A tryptophan on a helix of the target, 7,8-dihydroneopterin aldolase from Gammaproteobacteria, was the landmark of this binding site. Several side chains of the starting binder, a nanobody, gathered around its ring.

Target sequence: MDKLQIAGLRVSAVIGVHAWERQLRQPLLIDLSLEMDATAAAASDQIDDALDYGAVARRVTELIETSSFQLIETLAESIASTVLDEFAPASITVKIDKPGAVPRAQGVSIEIKRS

Starting nanobody: QVQLQESGGGLVQPGSSLRLSCAASGFTFDDYHMHWVRQAPGKGPEWVSIIYANIDMSNYATSVKGRFSISRDNPSKTLYLQMNSLRPEDSAVYYCARESSPFGYYSPDDDGLAYRGQGTQVTVSS

Folding the sequences together gives this model.
């Protein structure tokens, strides 16, 4: 199965459990990997036969920017179900990186795969 | 022993600027996000600003964005708040604050910004 990847999508979200986190938007980095069949698009060279990665990126950005989840696990699950429902890839892998989560680390991330 | 000591407050006119300082000791200053919180008489605490330890980023409450600037000097273990275009509603006791948990993990007993100094009074009045 072929993969379409959107790497390093920069978004801002209300995310976290602490009271101060509920009052601001924090930076997140999102990686998406969609399993799909690229054969038709490759054969026809027609944009209408391709998975619209711009639409996926826009939809995921809108979801994140209007969300207020506490946990990155919950946000990741919401992204995965939304992409599966609306774009119907064979599977989706979602990785969320929260760089400010642990002051002594470069970040904390969760990676999930759903189909 | 965590110690935080704020200074630089005062009585100023509307439109004035002030620079607050916070001297930190008793912990590894470089490893912590640092915050400013303020409290006006008869009101609950209001979060003002964060400067991150591990990324080059700061963030502000909507009420002060564009007017206030947070900075830190890790060698001197000092946190700053530059406050410009001060308004009467900025009048409060200002506290620098350190997170109670340096790992981002919440606890039922963790109320967030538990470590604060004695505060410095800012009064904006004509």
């Amino acid at each position: 199965m072929d993969k379409l990847q959107i790497a390093g999508l920069r978004v801002s979200a209300v995310i976290g459990v602490h009271a101060w986190e509920r009052q601001l938007r924090q930076p997140l980095l999102i990686d998406l990997s969609l399993e799909m069949d690229a054969t038709a698009a490759a054969a026809s060279d027609q944009i209408d036969d391709a998975l619209d990665y711009g639409a996926v990126a826009r939809r995921v950005t809108e979801l994140i920017e209007t969300s207020s989840f506490q946990l990155i696990e919950t946000l990741a699950e919401s992204i995965a179900s939304t992409v599966l429902d609306e774009f119907a890839p064979a599977s989706i892998t979602v990785k969320i990186d929260k760089p400010g989560a642990v002051p002594r680390a470069q970040g904390v991330s969760i990676e999930i795969k759903r189909s | 022993q965590v110690q935080l000591q704020e200074s630089g407050g005062g009585l100023v006119q509307p439109g004035s600027s002030l620079r607050l300082s916070c001297a930190a000791s008793g912990f590894t200053f470089d490893d912590y996000h640092m915050h400013w919180v303020r409290q006006a008489p008869g009101k609950g605490p209001e979060w003002v600003s964060i400067i991150y330890a591990n990324i080059d980023m700061s963030n502000y409450a909507t009420s002060v964005k564009g007017r206030f600037s947070i900075s830190r000097d890790n060698p001197s273990k000092t946190l700053y708040l530059q406050m410009n275009s001060l308004r009467p509603e900025d009048s409060a006791v200002y506290y620098c604050a350190r997170e109670s948990s340096p790992f981002g993990y919440y606890s039922p007993d963790d109320d967030g910004l538990a470590y604060r100094g004695q505060g410095t009074q800012v009064t904006v009045s004509s």

Residues are numbered sequentially along each chain, without an antibody numbering scheme. The tryptophan, target Trp20, met binder His35, Trp47, Ile50 and Leu113, while the binder loops CDR1 and CDR2 reached a target stretch running from Pro99 to Ala105. All structures and binding effects were computed, not measured. Each variant was compared with the parent sequence, meaning the best design up to that point.

## Positions 32 and 53

The variant with leucine in place of Tyr32 in CDR1 and tyrosine in place of Ala53 in CDR2 was compared with the parent sequence, and its predicted binding was worse. Tyr53 lay against target Pro103 and hydrogen-bonded to its backbone, but Leu32 lost a faint contact with that proline, and binder Asp31 stopped packing against target Arg104. These losses may have outweighed the new bonds here and elsewhere. Neither swap was kept.

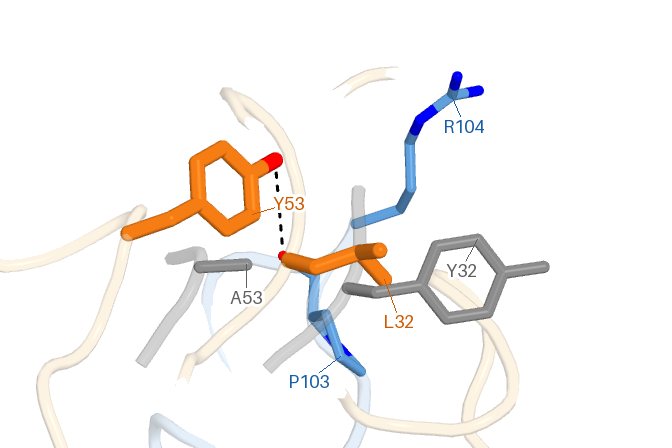
Tyrosine in place of Ala53 and leucine in place of Tyr32, with old side chains gray, new ones orange, and target Pro103 and Arg104 blue. Here and below, any dashes link polar atoms that lie close in one sampled model; a bond that most other predictions lack is treated as absent in the text.

## Position 50

With leucine in place of Ile50 in CDR2, the nanobody was predicted to be about as effective a binder. Both isomers rested against target Trp20, suggesting that either hydrophobic shape could serve beside the ring. Ile50 stayed.

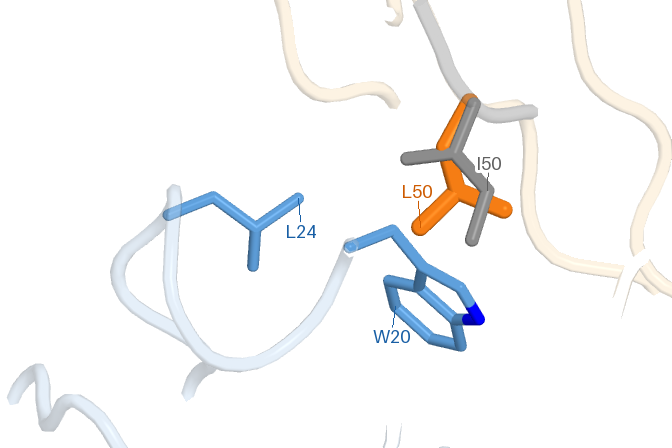
Leucine in place of Ile50, with target Trp20 and Leu24.

## Positions 52 and 57

According to the prediction, leucine in place of Tyr52 and tyrosine in place of Met57, both in CDR2, made the binder no better or worse at holding the target. Leu52 only grazed target Gly100, where the ring had rested. Tyr57 preserved the contact with target Pro27 and added a hydrogen bond to the backbone of Arg25. Gain and loss may have cancelled, and the parent sequence stood.

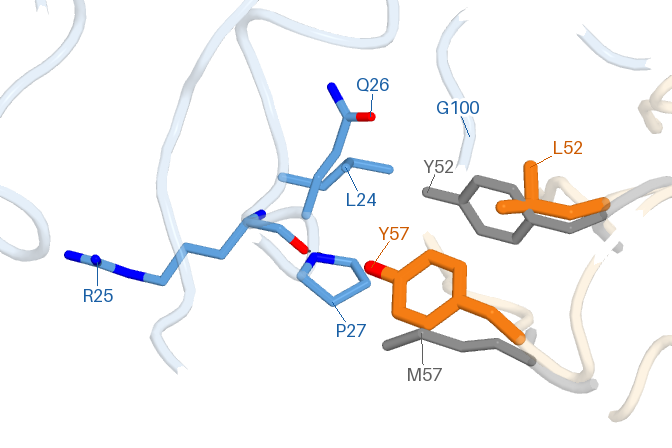
Tyrosine in place of Met57 and leucine in place of Tyr52, with target Arg25, Pro27 and Gly100.

## Position 106

Histidine in place of Tyr106 in CDR3 was assessed against the parent sequence, and its computed binding was equivalent. The tyrosine had only brushed target Val17 and His18, so the smaller histidine's lack of a lasting contact apparently cost little. Tyr106 remained.

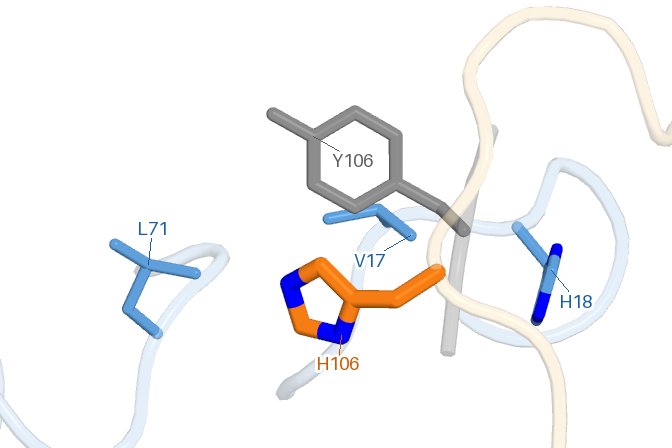
Histidine in place of Tyr106, with target Val17, His18 and Leu71.

## Positions 52 and 99

The variant with serine in place of Tyr52 and phenylalanine in place of Glu99 in CDR3 was predicted to be a far weaker binder, and was dropped. Tyr52 had covered target Gly100, while Glu99 had lightly touched target Trp20 and Pro103. The variant could not be placed reliably on the target, so there were no trustworthy new contacts to explain the decline.

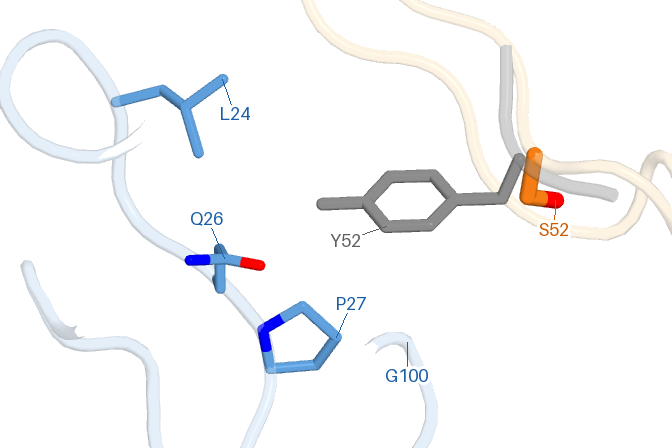
Serine in place of Tyr52, with the variant overlaid on the parent's pose beside target Gln26, Pro27 and Gly100.

## Positions 52 and 57 again

Tryptophan in place of Tyr52 and phenylalanine in place of Met57 left the predicted hold on the target about the same. Trp52 spread beyond target Gly100 to Gln26, Pro27 and Pro99, and Phe57 reached target Gln26 as well as Pro27. Bigger rings fitted, but their broader contact brought no clear advantage, and neither was kept.

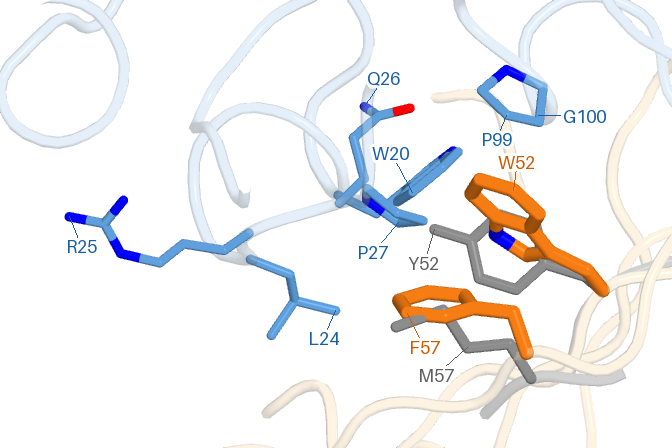
Tryptophan in place of Tyr52 and phenylalanine in place of Met57, with target Gln26, Pro27, Pro99 and Gly100.

## Position 106 again

Proline in place of Tyr106 was weighed against the parent sequence, and its modelled binding was comparable. Like histidine, proline gave up the glancing contacts with target Val17 and His18. Tolerance of two such different residues suggested that this position contributed little in this parent sequence, which went on unchanged.

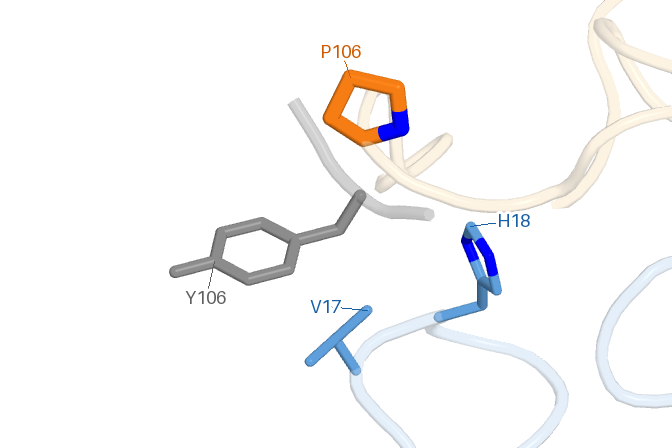
Proline in place of Tyr106, with target Val17 and His18.

## Position 55

With asparagine in place of Ile55 in CDR2, the nanobody was expected to be a weaker binder. Isoleucine had sat against target Pro99, which asparagine scarcely reached. A polar amide was probably a poorer partner for the proline's hydrocarbon ring, and Ile55 was retained.

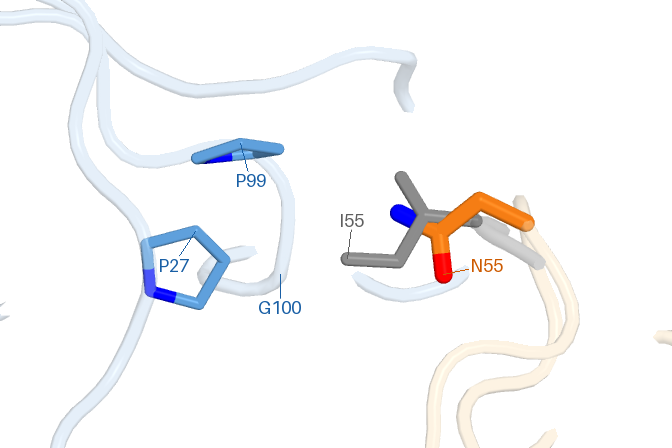
Asparagine in place of Ile55, with target Pro27, Pro99 and Gly100.

## Positions 103 and 105

According to the prediction, tyrosine in place of Phe103 and aspartate in place of Tyr105, both in CDR3, made the binder better at holding the target. Phe103 had skimmed target Val102 and Pro103, whereas tyrosine, with its added hydroxyl, both hydrogen-bonded to target Arg104 and lay against it. Binder position 105 stayed in marginal contact with target His18. Tyr103 was thus the likelier contributor, although it was never tested alone. Both swaps entered the parent sequence.

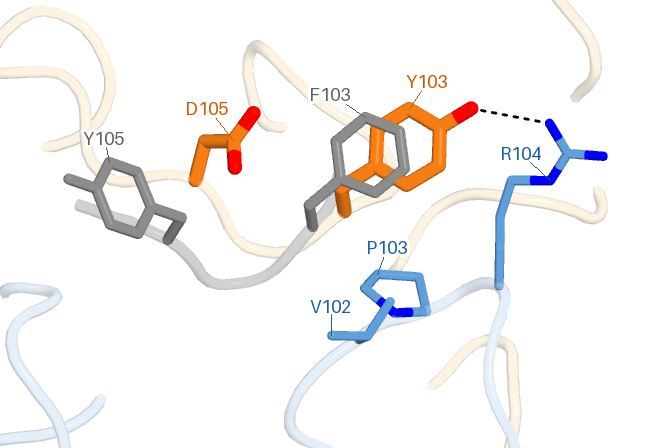
Tyrosine in place of Phe103 and aspartate in place of Tyr105, with target Val102, Pro103 and Arg104.

## Position 54

Threonine in place of Asn54 in CDR2 was compared with the new parent sequence, and its predicted binding was better. Asparagine had hydrogen-bonded to the target backbone at Pro99, Val102 and Ala105. Threonine bonded to the backbone of Pro103 instead and nestled against Ala105. Neighbouring binder Ile55 gained contact with target Gly100 and Gln106, although binder Asn59 lost its bond to target Arg25. The compact, branched threonine may have seated CDR2 more snugly, and it was carried forward.

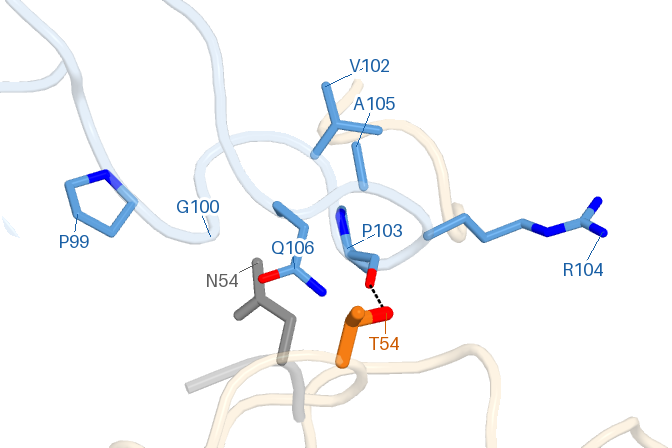
Threonine in place of Asn54, with target Pro99, Val102, Pro103 and Ala105.

## Positions 31 and 35

The variant with tyrosine in place of Asp31 and methionine in place of His35, both in CDR1, was predicted to be a stronger binder. Tyr31 lay against target Arg104 without the aspartate's salt bridge, and Met35 took over the contact with target Trp20. In the binder framework, Pro45 and Trp47 gained backbone hydrogen bonds to target Gln23, and Trp47 reached Ala19, while some contacts with target His18, Leu24 and Gln26 disappeared.

Flexible, nonpolar methionine may have suited the tryptophan, and aromatic rings often pair well with arginine, but the two effects could not be separated. Both swaps joined the parent sequence.

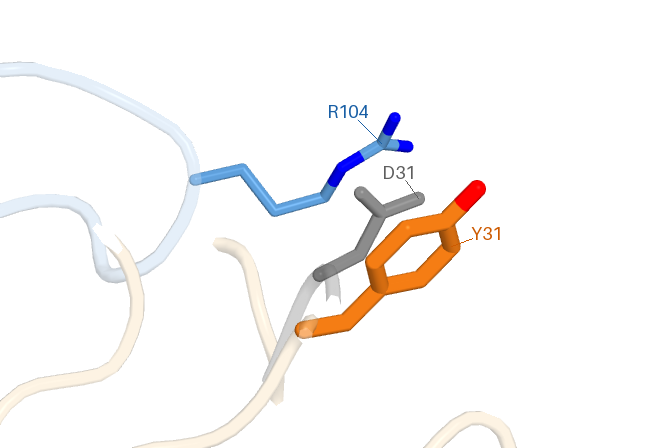
Tyrosine in place of Asp31, with target Arg104.

## Positions 35 and 52

Tryptophan in place of Met35 and serine in place of Tyr52 made the predicted hold on the target far worse. Trp35 still met target Trp20, but Ser52 had no stable partner, and binder Thr54 and Ile55 lost contact with target Ala105 and Gly100, respectively. Both variants containing Ser52 fared badly, hinting that the position needed bulk, though each carried a second swap. The parent sequence stood.

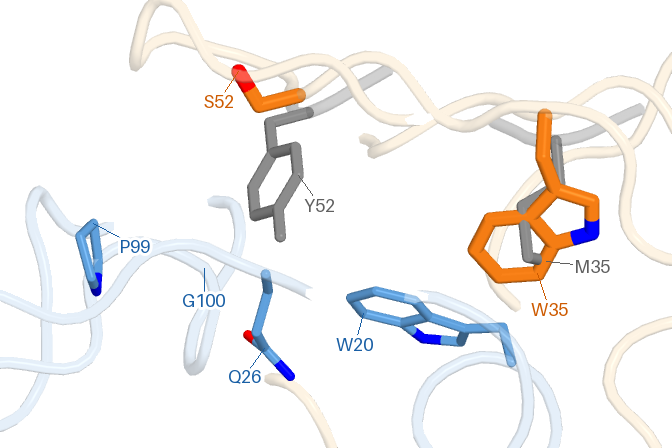
Serine in place of Tyr52 and tryptophan in place of Met35, with target Trp20 and Gly100.

## Position 53

Serine in place of Ala53 was set against the parent sequence, and its computed binding was equivalent. Serine kept alanine's packing against target Pro103 and added a hydrogen bond to its backbone. That bond may merely have repaid the cost of taking a hydroxyl out of water. Ala53 stayed.

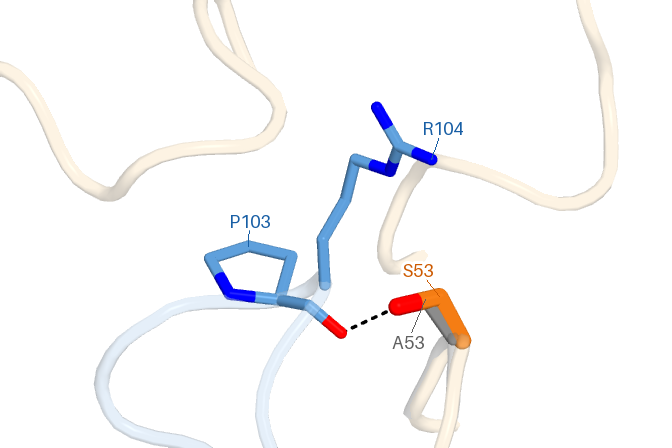
Serine in place of Ala53, with target Pro103 and Arg104.

## Positions 50 and 99

With leucine in place of Ile50 and arginine in place of Glu99, the nanobody was predicted to be a much weaker binder. Glu99 by now hydrogen-bonded to target Trp20, whereas the longer, positive arginine engaged target His18 instead. Leu50 met target Trp20 but lost Leu24, and binder Pro45 lost its bond to target Gln23. Leu50 alone had been neutral, albeit in an earlier parent sequence, making arginine the likelier cause. Both were discarded.

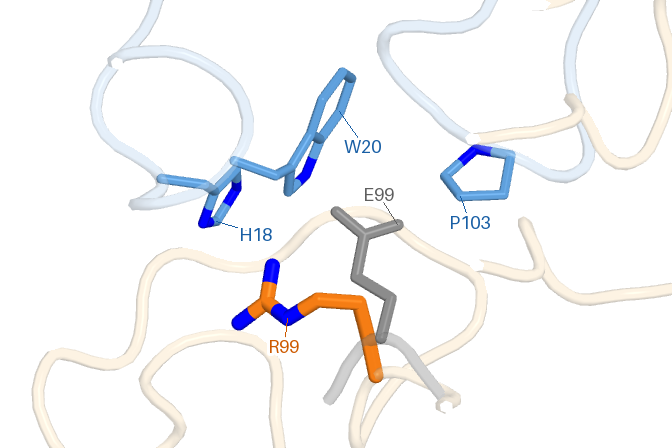
Arginine in place of Glu99, with target His18, Trp20 and Pro103.

## Positions 31 and 102

According to the prediction, arginine in place of Tyr31 and leucine in place of Pro102 in CDR3 made the binder worse at holding the target. Leu102 preserved proline's packing and backbone hydrogen bond with target Arg104. Arg31, however, put a positive charge near that arginine, where the ring had lain, and binder Thr54 lost contact with target Ala105. Repulsion was a plausible cause, and neither swap was kept.

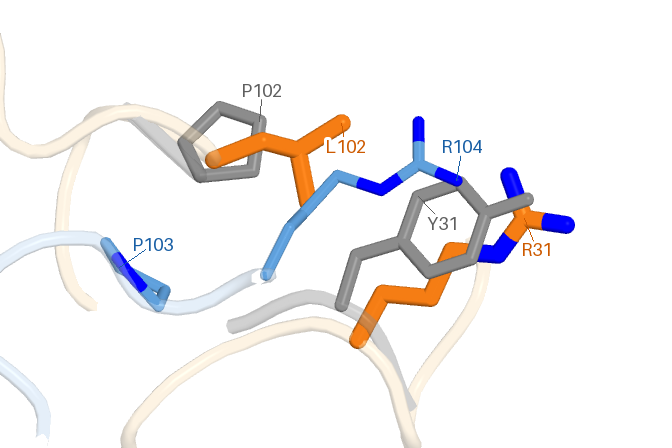
Leucine in place of Pro102 and arginine in place of Tyr31, with target Pro103 and Arg104.

## What the predictions favored

The best design carried Tyr31, Met35, Thr54, Tyr103 and Asp105. Its predicted binding was far better than that of the starting nanobody, and its interface was modelled with confidence.

Best sequence: QVQLQESGGGLVQPGSSLRLSCAASGFTFDYYHMMWVRQAPGKGPEWVSIIYATIDMSNYATSVKGRFSISRDNPSKTLYLQMNSLRPEDSAVYYCARESSPYGDYSPDDDGLAYRGQGTQVTVSS

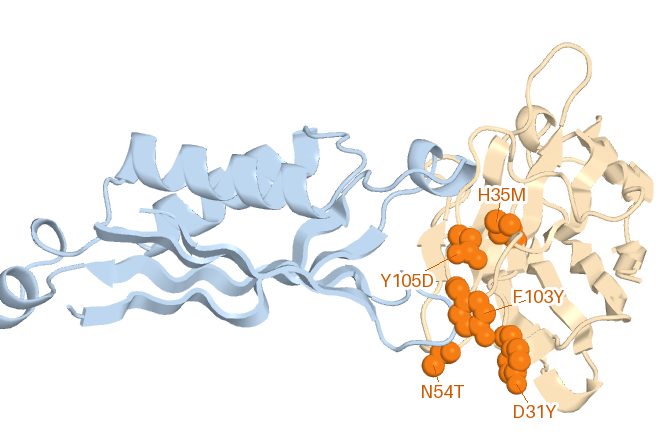
The whole final complex, with the target pale blue, the binder pale orange and side chains that differ from the start as orange spheres.

The predictions favored a nonpolar surround for target Trp20, built from binder Met35, Trp47 and Ile50, with Glu99 supplying a hydrogen bond. At target Arg104, they favored designs with tyrosines at binder positions 31 and 103, alongside a backbone bond from position 102. Along the target stretch from Pro99 to Gln106, the preferred CDR2 offered a sizeable side chain at 52, a small one at 53, threonine at 54 and hydrophobic isoleucine at 55.

Binder positions 57 and 106 tolerated change, and extra contacts alone did not ensure better predicted binding. The predictions argued against asparagine at 55 and, with the uncertainty of paired swaps, against serine at 52, phenylalanine or arginine at 99, and a positive charge facing target Arg104.